The starting design is a nanobody set against an autotransporter outer membrane beta-barrel domain-containing protein from Campylobacter pinnipediorum. Structures and binding outcomes here are all computed, not measured.

Target: KTKNKLDRMSNNAKFNSTFADIAVDYGYVFQADEDTFVKPIVGLNYSYIKNNEFSERGGLLPIKSDSVTSKSLVAKAGIELRKYVANSNFFYITPAVERELYKQIDDSKINFIGSTNKIVFNADKKKKTYATVSTGADFKLSEALRLNINFGAKTRSKEKYYNGNIGLKYSF

Starting nanobody: QVQLVESGGGLVQAEGSLRLSCLVSGETFSQDPIGWYRQAPGKQREFVAHITNDGWLIYADSVRGRFTISKDNSKKTLYLQMGSLQPEDTAVYYCRLGNEEDYWGQGTQVTVSS

The predicted pose of the binder on its target:
């Protein structure tokens, strides 16, 4: 009923992001028993993220945000324990440690349109070390299809992160 | 109905080579772990080499560096390339598909003479 007035008060913005991610892993497998395997793993992961600058249009007090680039190189060391059960299904758990070896993160800088004063939100630039764990199950659904369910946790002093994912793999 | 048939065994001189094959009939085996075991006369069956469904390769310490396991999913065939063979490698070699509900072949004799 007041839709047209509210549209004129709305802030609008358009932005673009660029992502690149490269990982290299090496592992070696030991057999603990007939159906249990242990795989020490080491790896490196480089990540690049760029959010382009944007300006809000319309609304009250529109803002401009400068571009932000984030680059990181992370080392990983861990051990996967995997146990096979009936029908070639398996469960696994992978405790690991991750260390940021290189980190470049731009601060966020914003200003109101029409003002030269910028507000700076500083990014945390310290290289951090995390303890992580990944666990899940992998199921054979057919001769060509597997289902994977994975949960992960990542922690350091007063920081905790969790993730979950489900995946299907079709082999032809 | 899954059947495993080993072949490629025989008599070979020390330091020689052999290539074993295991043909799997029935369903595809690409989604199952598969491997080789062996049993010498008067001894217990022992693990030789294994491939998981997603390509992890595992070798017993006694054969690491001398044996190579591989498979060809299109031919449903598991291979064991055995090099630098020694008399203590003399055994019946079996292939195994799966885990708790596993399948075994009849075995193929490998004899390594001095």

Numbering runs sequentially along each chain, not by an antibody scheme. The nanobody's CDR2 lies across the target's strands, with Trp56 against target Val29, Phe37, Lys39, Glu80 and Arg82. CDR1 reaches target Lys140, Glu143 and Arg146, while Arg96 in CDR3 forms salt bridges with target Glu34 and Asp35. Every change is to the nanobody and is made on the running best, initially this design.

Would ordering leucine in place of Glu27, glycine in place of Pro33 and tryptophan in place of Thr52 give me a better binder?

Prediction: No, a far worse one, with no reliable placement on the target. Removing Glu27's charge near target Glu143 looks harmless, but Pro33 and Thr52 both rest against target Tyr84. Glycine may loosen CDR1, and tryptophan may crowd that spot.

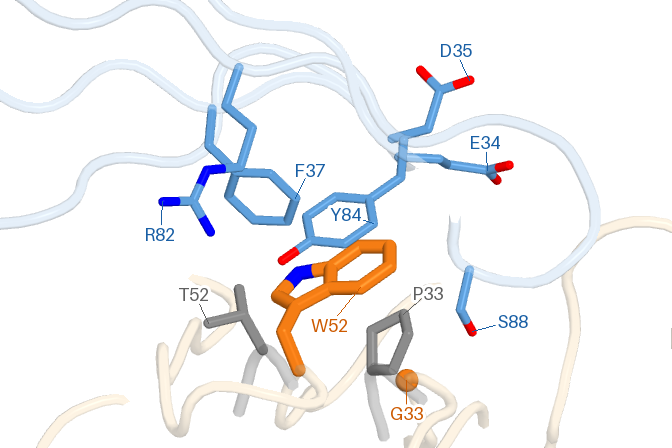
Tryptophan in place of Thr52 and glycine in place of Pro33 near target Tyr84 and Ser88, with old side chains gray, new ones orange and target residues blue. Each close-up shows one of several predicted models, with close polar atoms joined by dashes; the text goes by what most predictions agree on, which may be fewer bonds.

Are valine in place of Thr52 and aspartate in place of Arg96 expected to enhance or reduce affinity?

Prediction: To reduce it greatly, leaving the binding position uncertain. Valine keeps threonine's shape beside target Tyr84. The likelier cause is aspartate, which would repel target Glu34 and Asp35 where arginine attracted them.

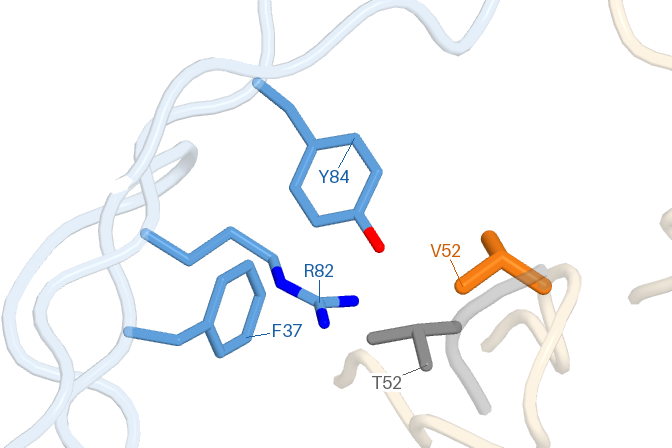
Valine in place of Thr52, near target Phe37, Arg82 and Tyr84.

With tyrosine in place of Asp32, asparagine in place of Trp56 and phenylalanine in place of Ile58, does the variant bind more tightly than the running best?

Prediction: No, far less tightly, and it cannot be docked reliably. Tyrosine cannot make Asp32's salt bridge to target Lys140, asparagine cannot cover Trp56's broad patch, and phenylalanine adds bulk by target Val29 and Phe37. Any could contribute.

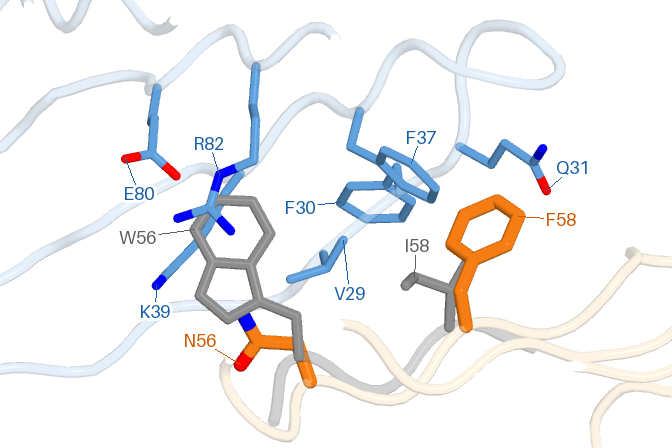
Asparagine in place of Trp56 and phenylalanine in place of Ile58, near target Val29, Phe37 and Arg82.

Could you tell me whether serine in place of Thr52, tyrosine in place of Asn53 and threonine in place of Asn99 are likely to hurt the interaction?

Prediction: Yes, they likely hurt it. Tyr53 reaches target Phe90, Asp138 and Arg146, and Thr99 adds a hydrogen bond to the backbone of target Val85. However, Asn53's hydrogen bond to target Tyr84 is gone and Ser52 only grazes that ring, losses that may outweigh the gains.

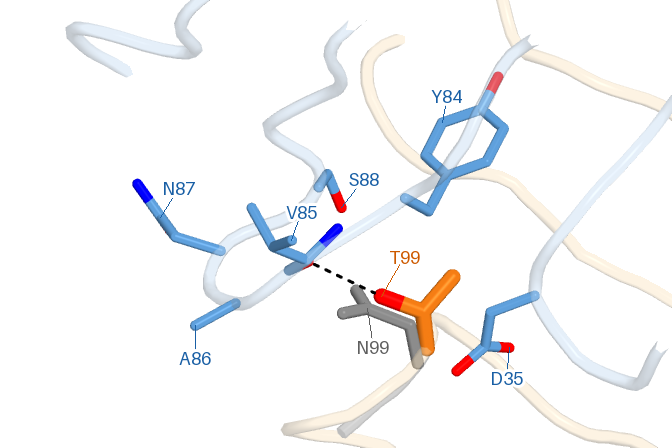
Threonine in place of Asn99, near target Asp35, Tyr84 and Val85.

Should valine in place of Thr28 with glutamate in place of Pro33 be considered a downgrade?

Prediction: Yes, a large one, with no dependable fit. Valine lacks the hydroxyl that bonds to target Glu143, and glutamate puts a flexible, charged side chain where proline's ring meets target Tyr84 and Ser88.

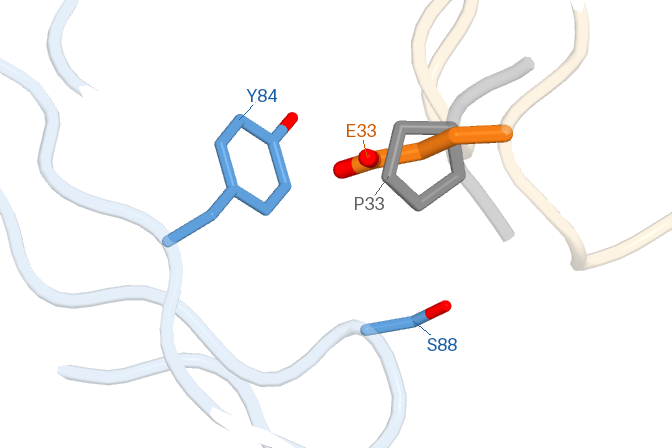
Glutamate in place of Pro33, near target Tyr84 and Ser88.

Do lysine in place of Asn53 and methionine in place of Ile58 improve binding?

Prediction: No, they make it far worse, and the arrangement becomes uncertain. Lysine replaces a hydrogen-bond partner of target Tyr84 and may be repelled by target Arg82 and Arg146. Methionine removes the branched shape lying against target Val29, Gln31 and Phe37.

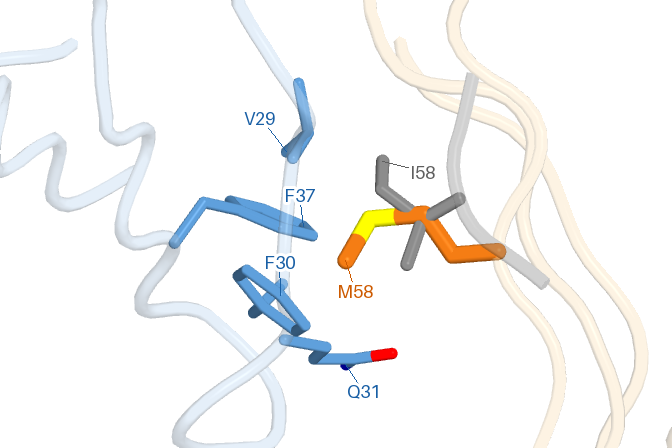
Methionine in place of Ile58, near target Val29, Gln31 and Phe37.

Would ordering aspartate in place of Asn53 and glutamine in place of Leu57 give me a better binder?

Prediction: No, a far worse one. Asp53 keeps the hydrogen bond to target Tyr84 and gains a salt bridge to target Arg146, while position 57 still only brushes target Val29. The contacts do not explain the drop.

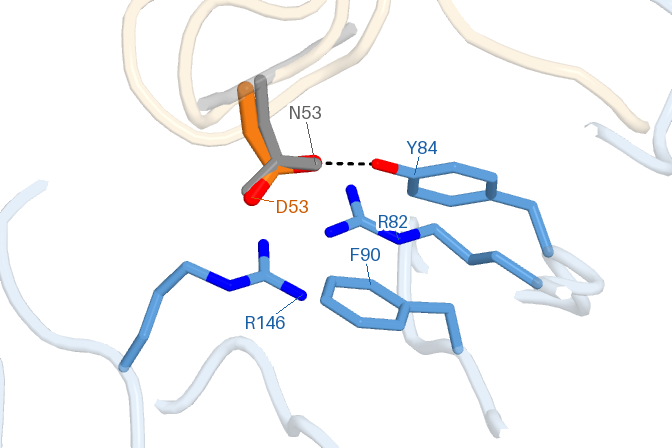
Aspartate in place of Asn53, near target Tyr84 and Arg146.

Are serine in place of Asn53, aspartate in place of Asn99 and isoleucine in place of Glu100 expected to enhance or reduce affinity?

Prediction: To reduce it sharply, with no trustworthy placement. Serine may be too short to bond to target Tyr84, and Asp99 would bring negative charge beside target Asp35. Isoleucine's effect where Glu100 touched target Val85 is unclear.

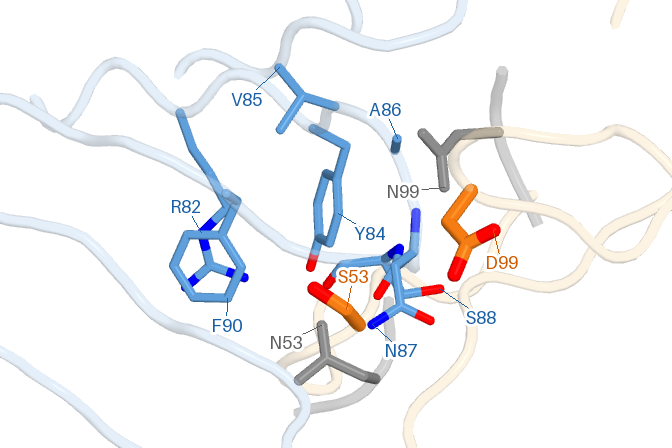
Aspartate in place of Asn99 and serine in place of Asn53, overlaid on the earlier design's pose near target Tyr84 and Val85.

With phenylalanine in place of Thr28 and alanine in place of Pro33, does the variant bind more tightly?

Prediction: No, far less tightly, and its position is unresolved. Phenylalanine cannot keep the hydrogen bond to target Glu143, and alanine offers target Tyr84 less surface and CDR1 less rigidity.

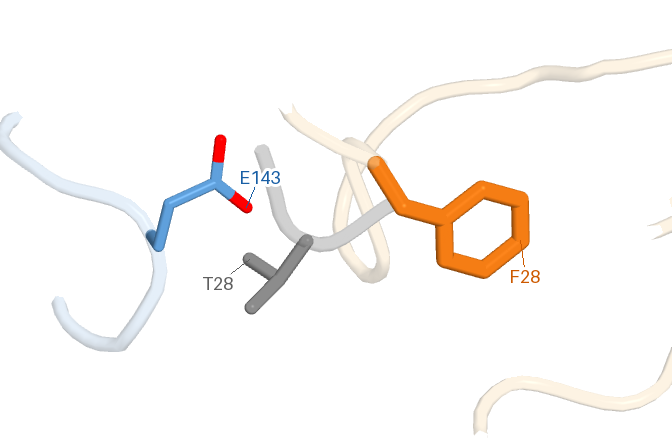
Phenylalanine in place of Thr28, near target Glu143.

Might glutamate in place of Asp32 and phenylalanine in place of Trp56 hurt the interaction?

Prediction: Yes, badly, leaving no reliable docking. Both changes look conservative, but a longer acid may disturb the bonds to target Ser88 and Lys140, and a smaller ring may not span target Val29 to Arg82.

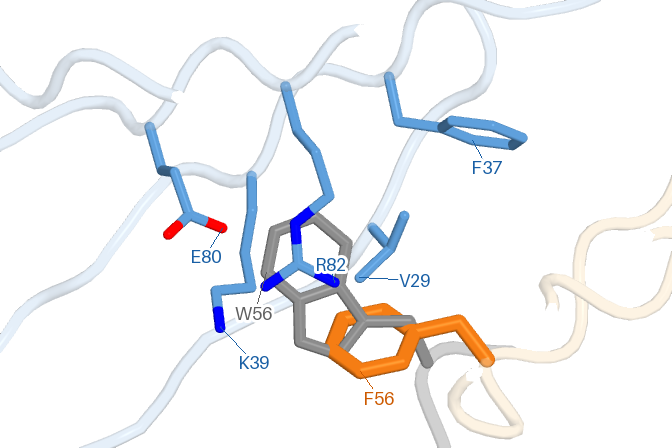
Phenylalanine in place of Trp56, near target Val29, Phe37, Lys39, Glu80 and Arg82.

Should the variant with asparagine in place of His50, phenylalanine in place of Asn99 and aspartate in place of Glu100 be considered a downgrade?

Prediction: No, an upgrade, and it becomes the running best with all three changes. Phe99 keeps contact with target Asp35 and Tyr84 and also reaches target Glu34 and Phe37. Nesting among aromatic rings plausibly helps, though no trial isolates it. Positions 50 and 100 let go of target Phe37 and Val85, and Arg96 loses its bridge to target Asp35.

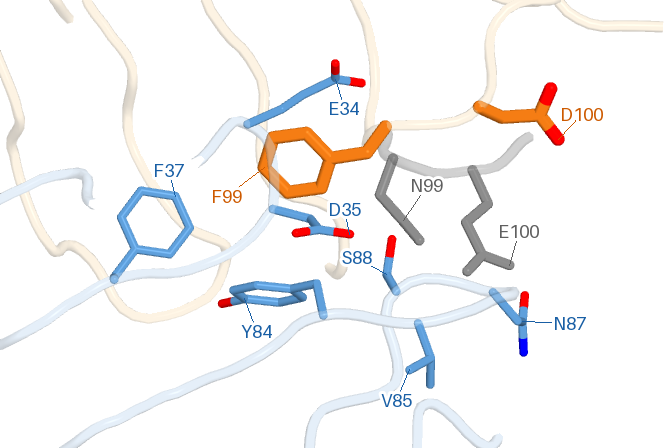
Phenylalanine in place of Asn99 and aspartate in place of Glu100, near target Asp35, Phe37, Tyr84 and Val85.

Do isoleucine in place of Thr28 and methionine in place of Ile58 improve binding?

Prediction: No, they make it far worse. Met58 preserves contact with target Val29 and Phe37, so suspicion falls on CDR1. Thr28's hydrogen bond, which in the running best goes to target Lys140, disappears, as do backbone bonds from the nanobody's Phe29 and Ser30 to target Glu143.

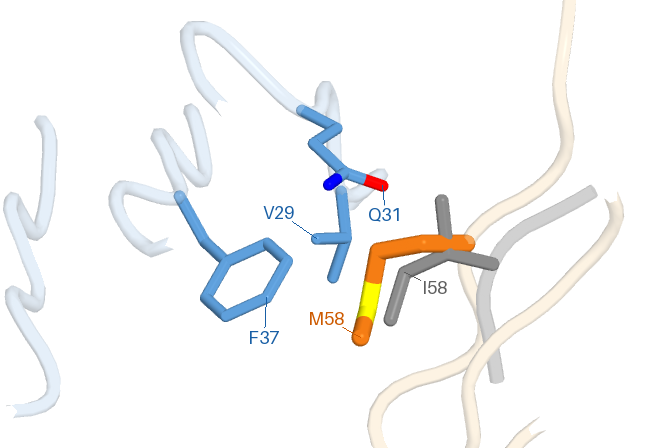
Methionine in place of Ile58, near target Val29, Gln31 and Phe37.

Would ordering aspartate in place of Glu27, isoleucine in place of Gln31 and methionine in place of Leu57 give me a better binder?

Prediction: No, a far worse one that cannot be placed with confidence. Positions 27 and 57 hardly meet the target. The likelier loss is the nanobody's Gln31, which lies among target Lys140, Glu143 and Arg146 and makes a side-chain hydrogen bond that isoleucine cannot.

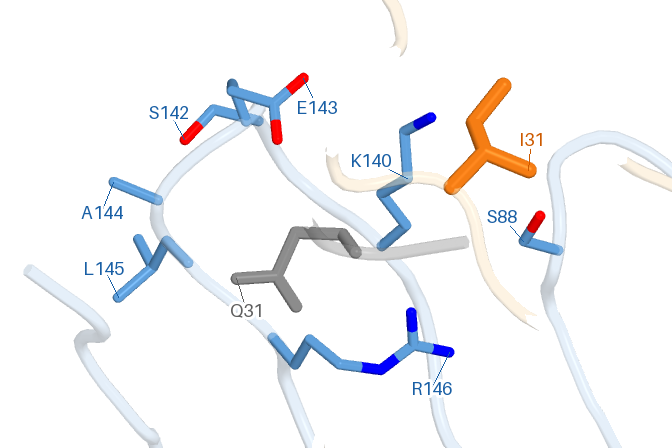
Isoleucine in place of Gln31, overlaid on the earlier design's pose near target Lys140, Glu143 and Arg146.

Are glutamate in place of Thr28 and leucine in place of Pro33 expected to enhance or reduce affinity?

Prediction: To reduce it. Leu33 keeps contact with target Tyr84 and adds target Phe37 and a backbone bond to target Ser88. But Glu28 trades the bond to target Lys140 for a like charge beside target Glu143, and the nanobody's Phe29 and Ser30 lose their bonds to that residue, probably the greater cost.

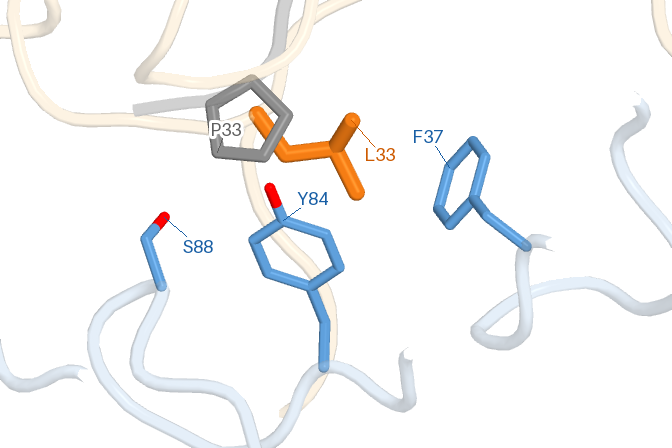
Leucine in place of Pro33, near target Phe37, Tyr84 and Ser88.

With glutamate in place of Thr28, threonine in place of Asp54 and valine in place of Phe99, does the variant bind more tightly?

Prediction: No, far less tightly. CDR1 again loses its hydrogen bonds from positions 28 to 30. Thr54 swaps a salt bridge to target Arg82 for a hydrogen bond, and the smaller Val99 no longer reaches target Glu34. These losses may add up.

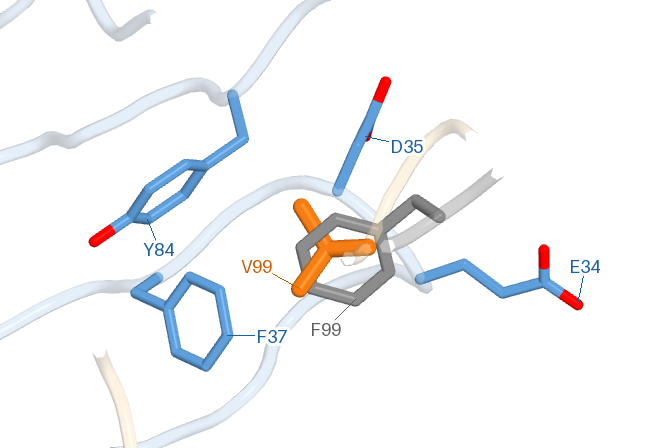
Valine in place of Phe99, near target Glu34, Asp35, Phe37 and Tyr84.

Could you let me know whether isoleucine in place of Leu57 and threonine in place of Ile58 are likely to hurt the interaction?

Prediction: No, they should help, and both join the running best. Thr58 keeps a branched side chain against target Val29 and Phe37 and adds a hydrogen bond to target Gln31, a plausible source of the gain. Ile57 still just skims target Val29, while the nanobody's Thr52 gains contact with target Phe37.

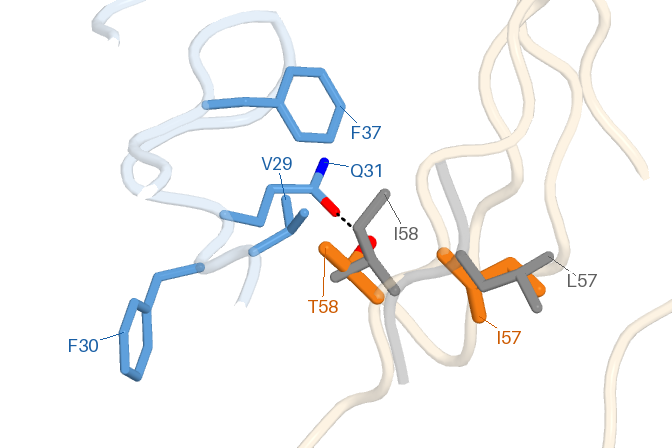
Threonine in place of Ile58 and isoleucine in place of Leu57, near target Val29, Gln31 and Phe37.

Should the variant with phenylalanine in place of Ile57, glycine in place of Arg96 and histidine in place of Phe99 be considered a downgrade?

Prediction: Yes, a large one, with no credible docking. Position 57 had little contact to lose, but glycine removes the salt bridge to target Glu34, and the more polar histidine may suit target Phe37 and Tyr84 less well.

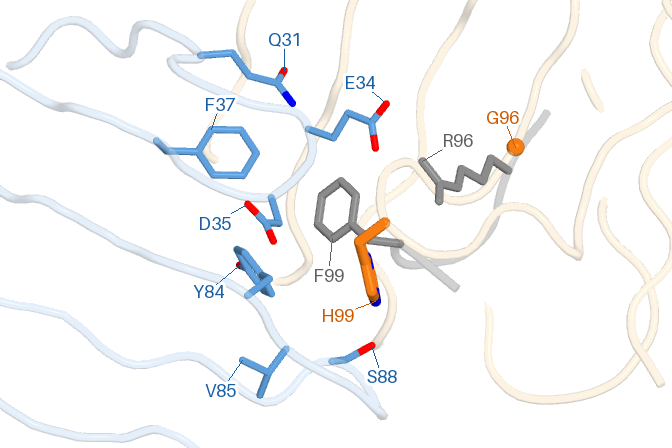
Histidine in place of Phe99 and glycine in place of Arg96, near target Glu34, Phe37 and Tyr84.

The best design overall carries Asn50, Ile57, Thr58, Phe99 and Asp100. It is predicted to bind far better than the start, with a confidently modelled interface.

Final nanobody: QVQLVESGGGLVQAEGSLRLSCLVSGETFSQDPIGWYRQAPGKQREFVANITNDGWITYADSVRGRFTISKDNSKKTLYLQMGSLQPEDTAVYYCRLGFDEDYWGQGTQVTVSS

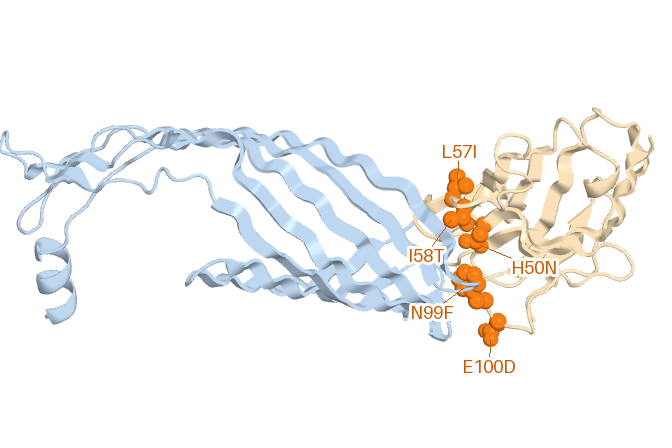
The whole final complex, with the target pale blue, the nanobody pale orange and side chains that differ from the start as orange spheres.

What does this target want from a binder?

The predictions favor covering target Phe37 and Tyr84 with large aromatics at nanobody positions 56 and 99, supported by compact Pro33 and Thr52. Around these, they favor short polar side chains: Thr58 for target Gln31, Asn53 for target Tyr84, and Thr28 with the nanobody's Gln31 for the region around target Glu143. Opposite charges complete the fit, with Asp32 facing target Lys140, Asp54 facing target Arg82 and Arg96 facing target Glu34.

They disfavor hydrophobic or acidic residues at 28, replacing Asn53, shrinking Trp56 and removing the positive charge at 96. Since changes always came in groups, each preference is an inference, and extra contacts alone do not guarantee better predicted binding.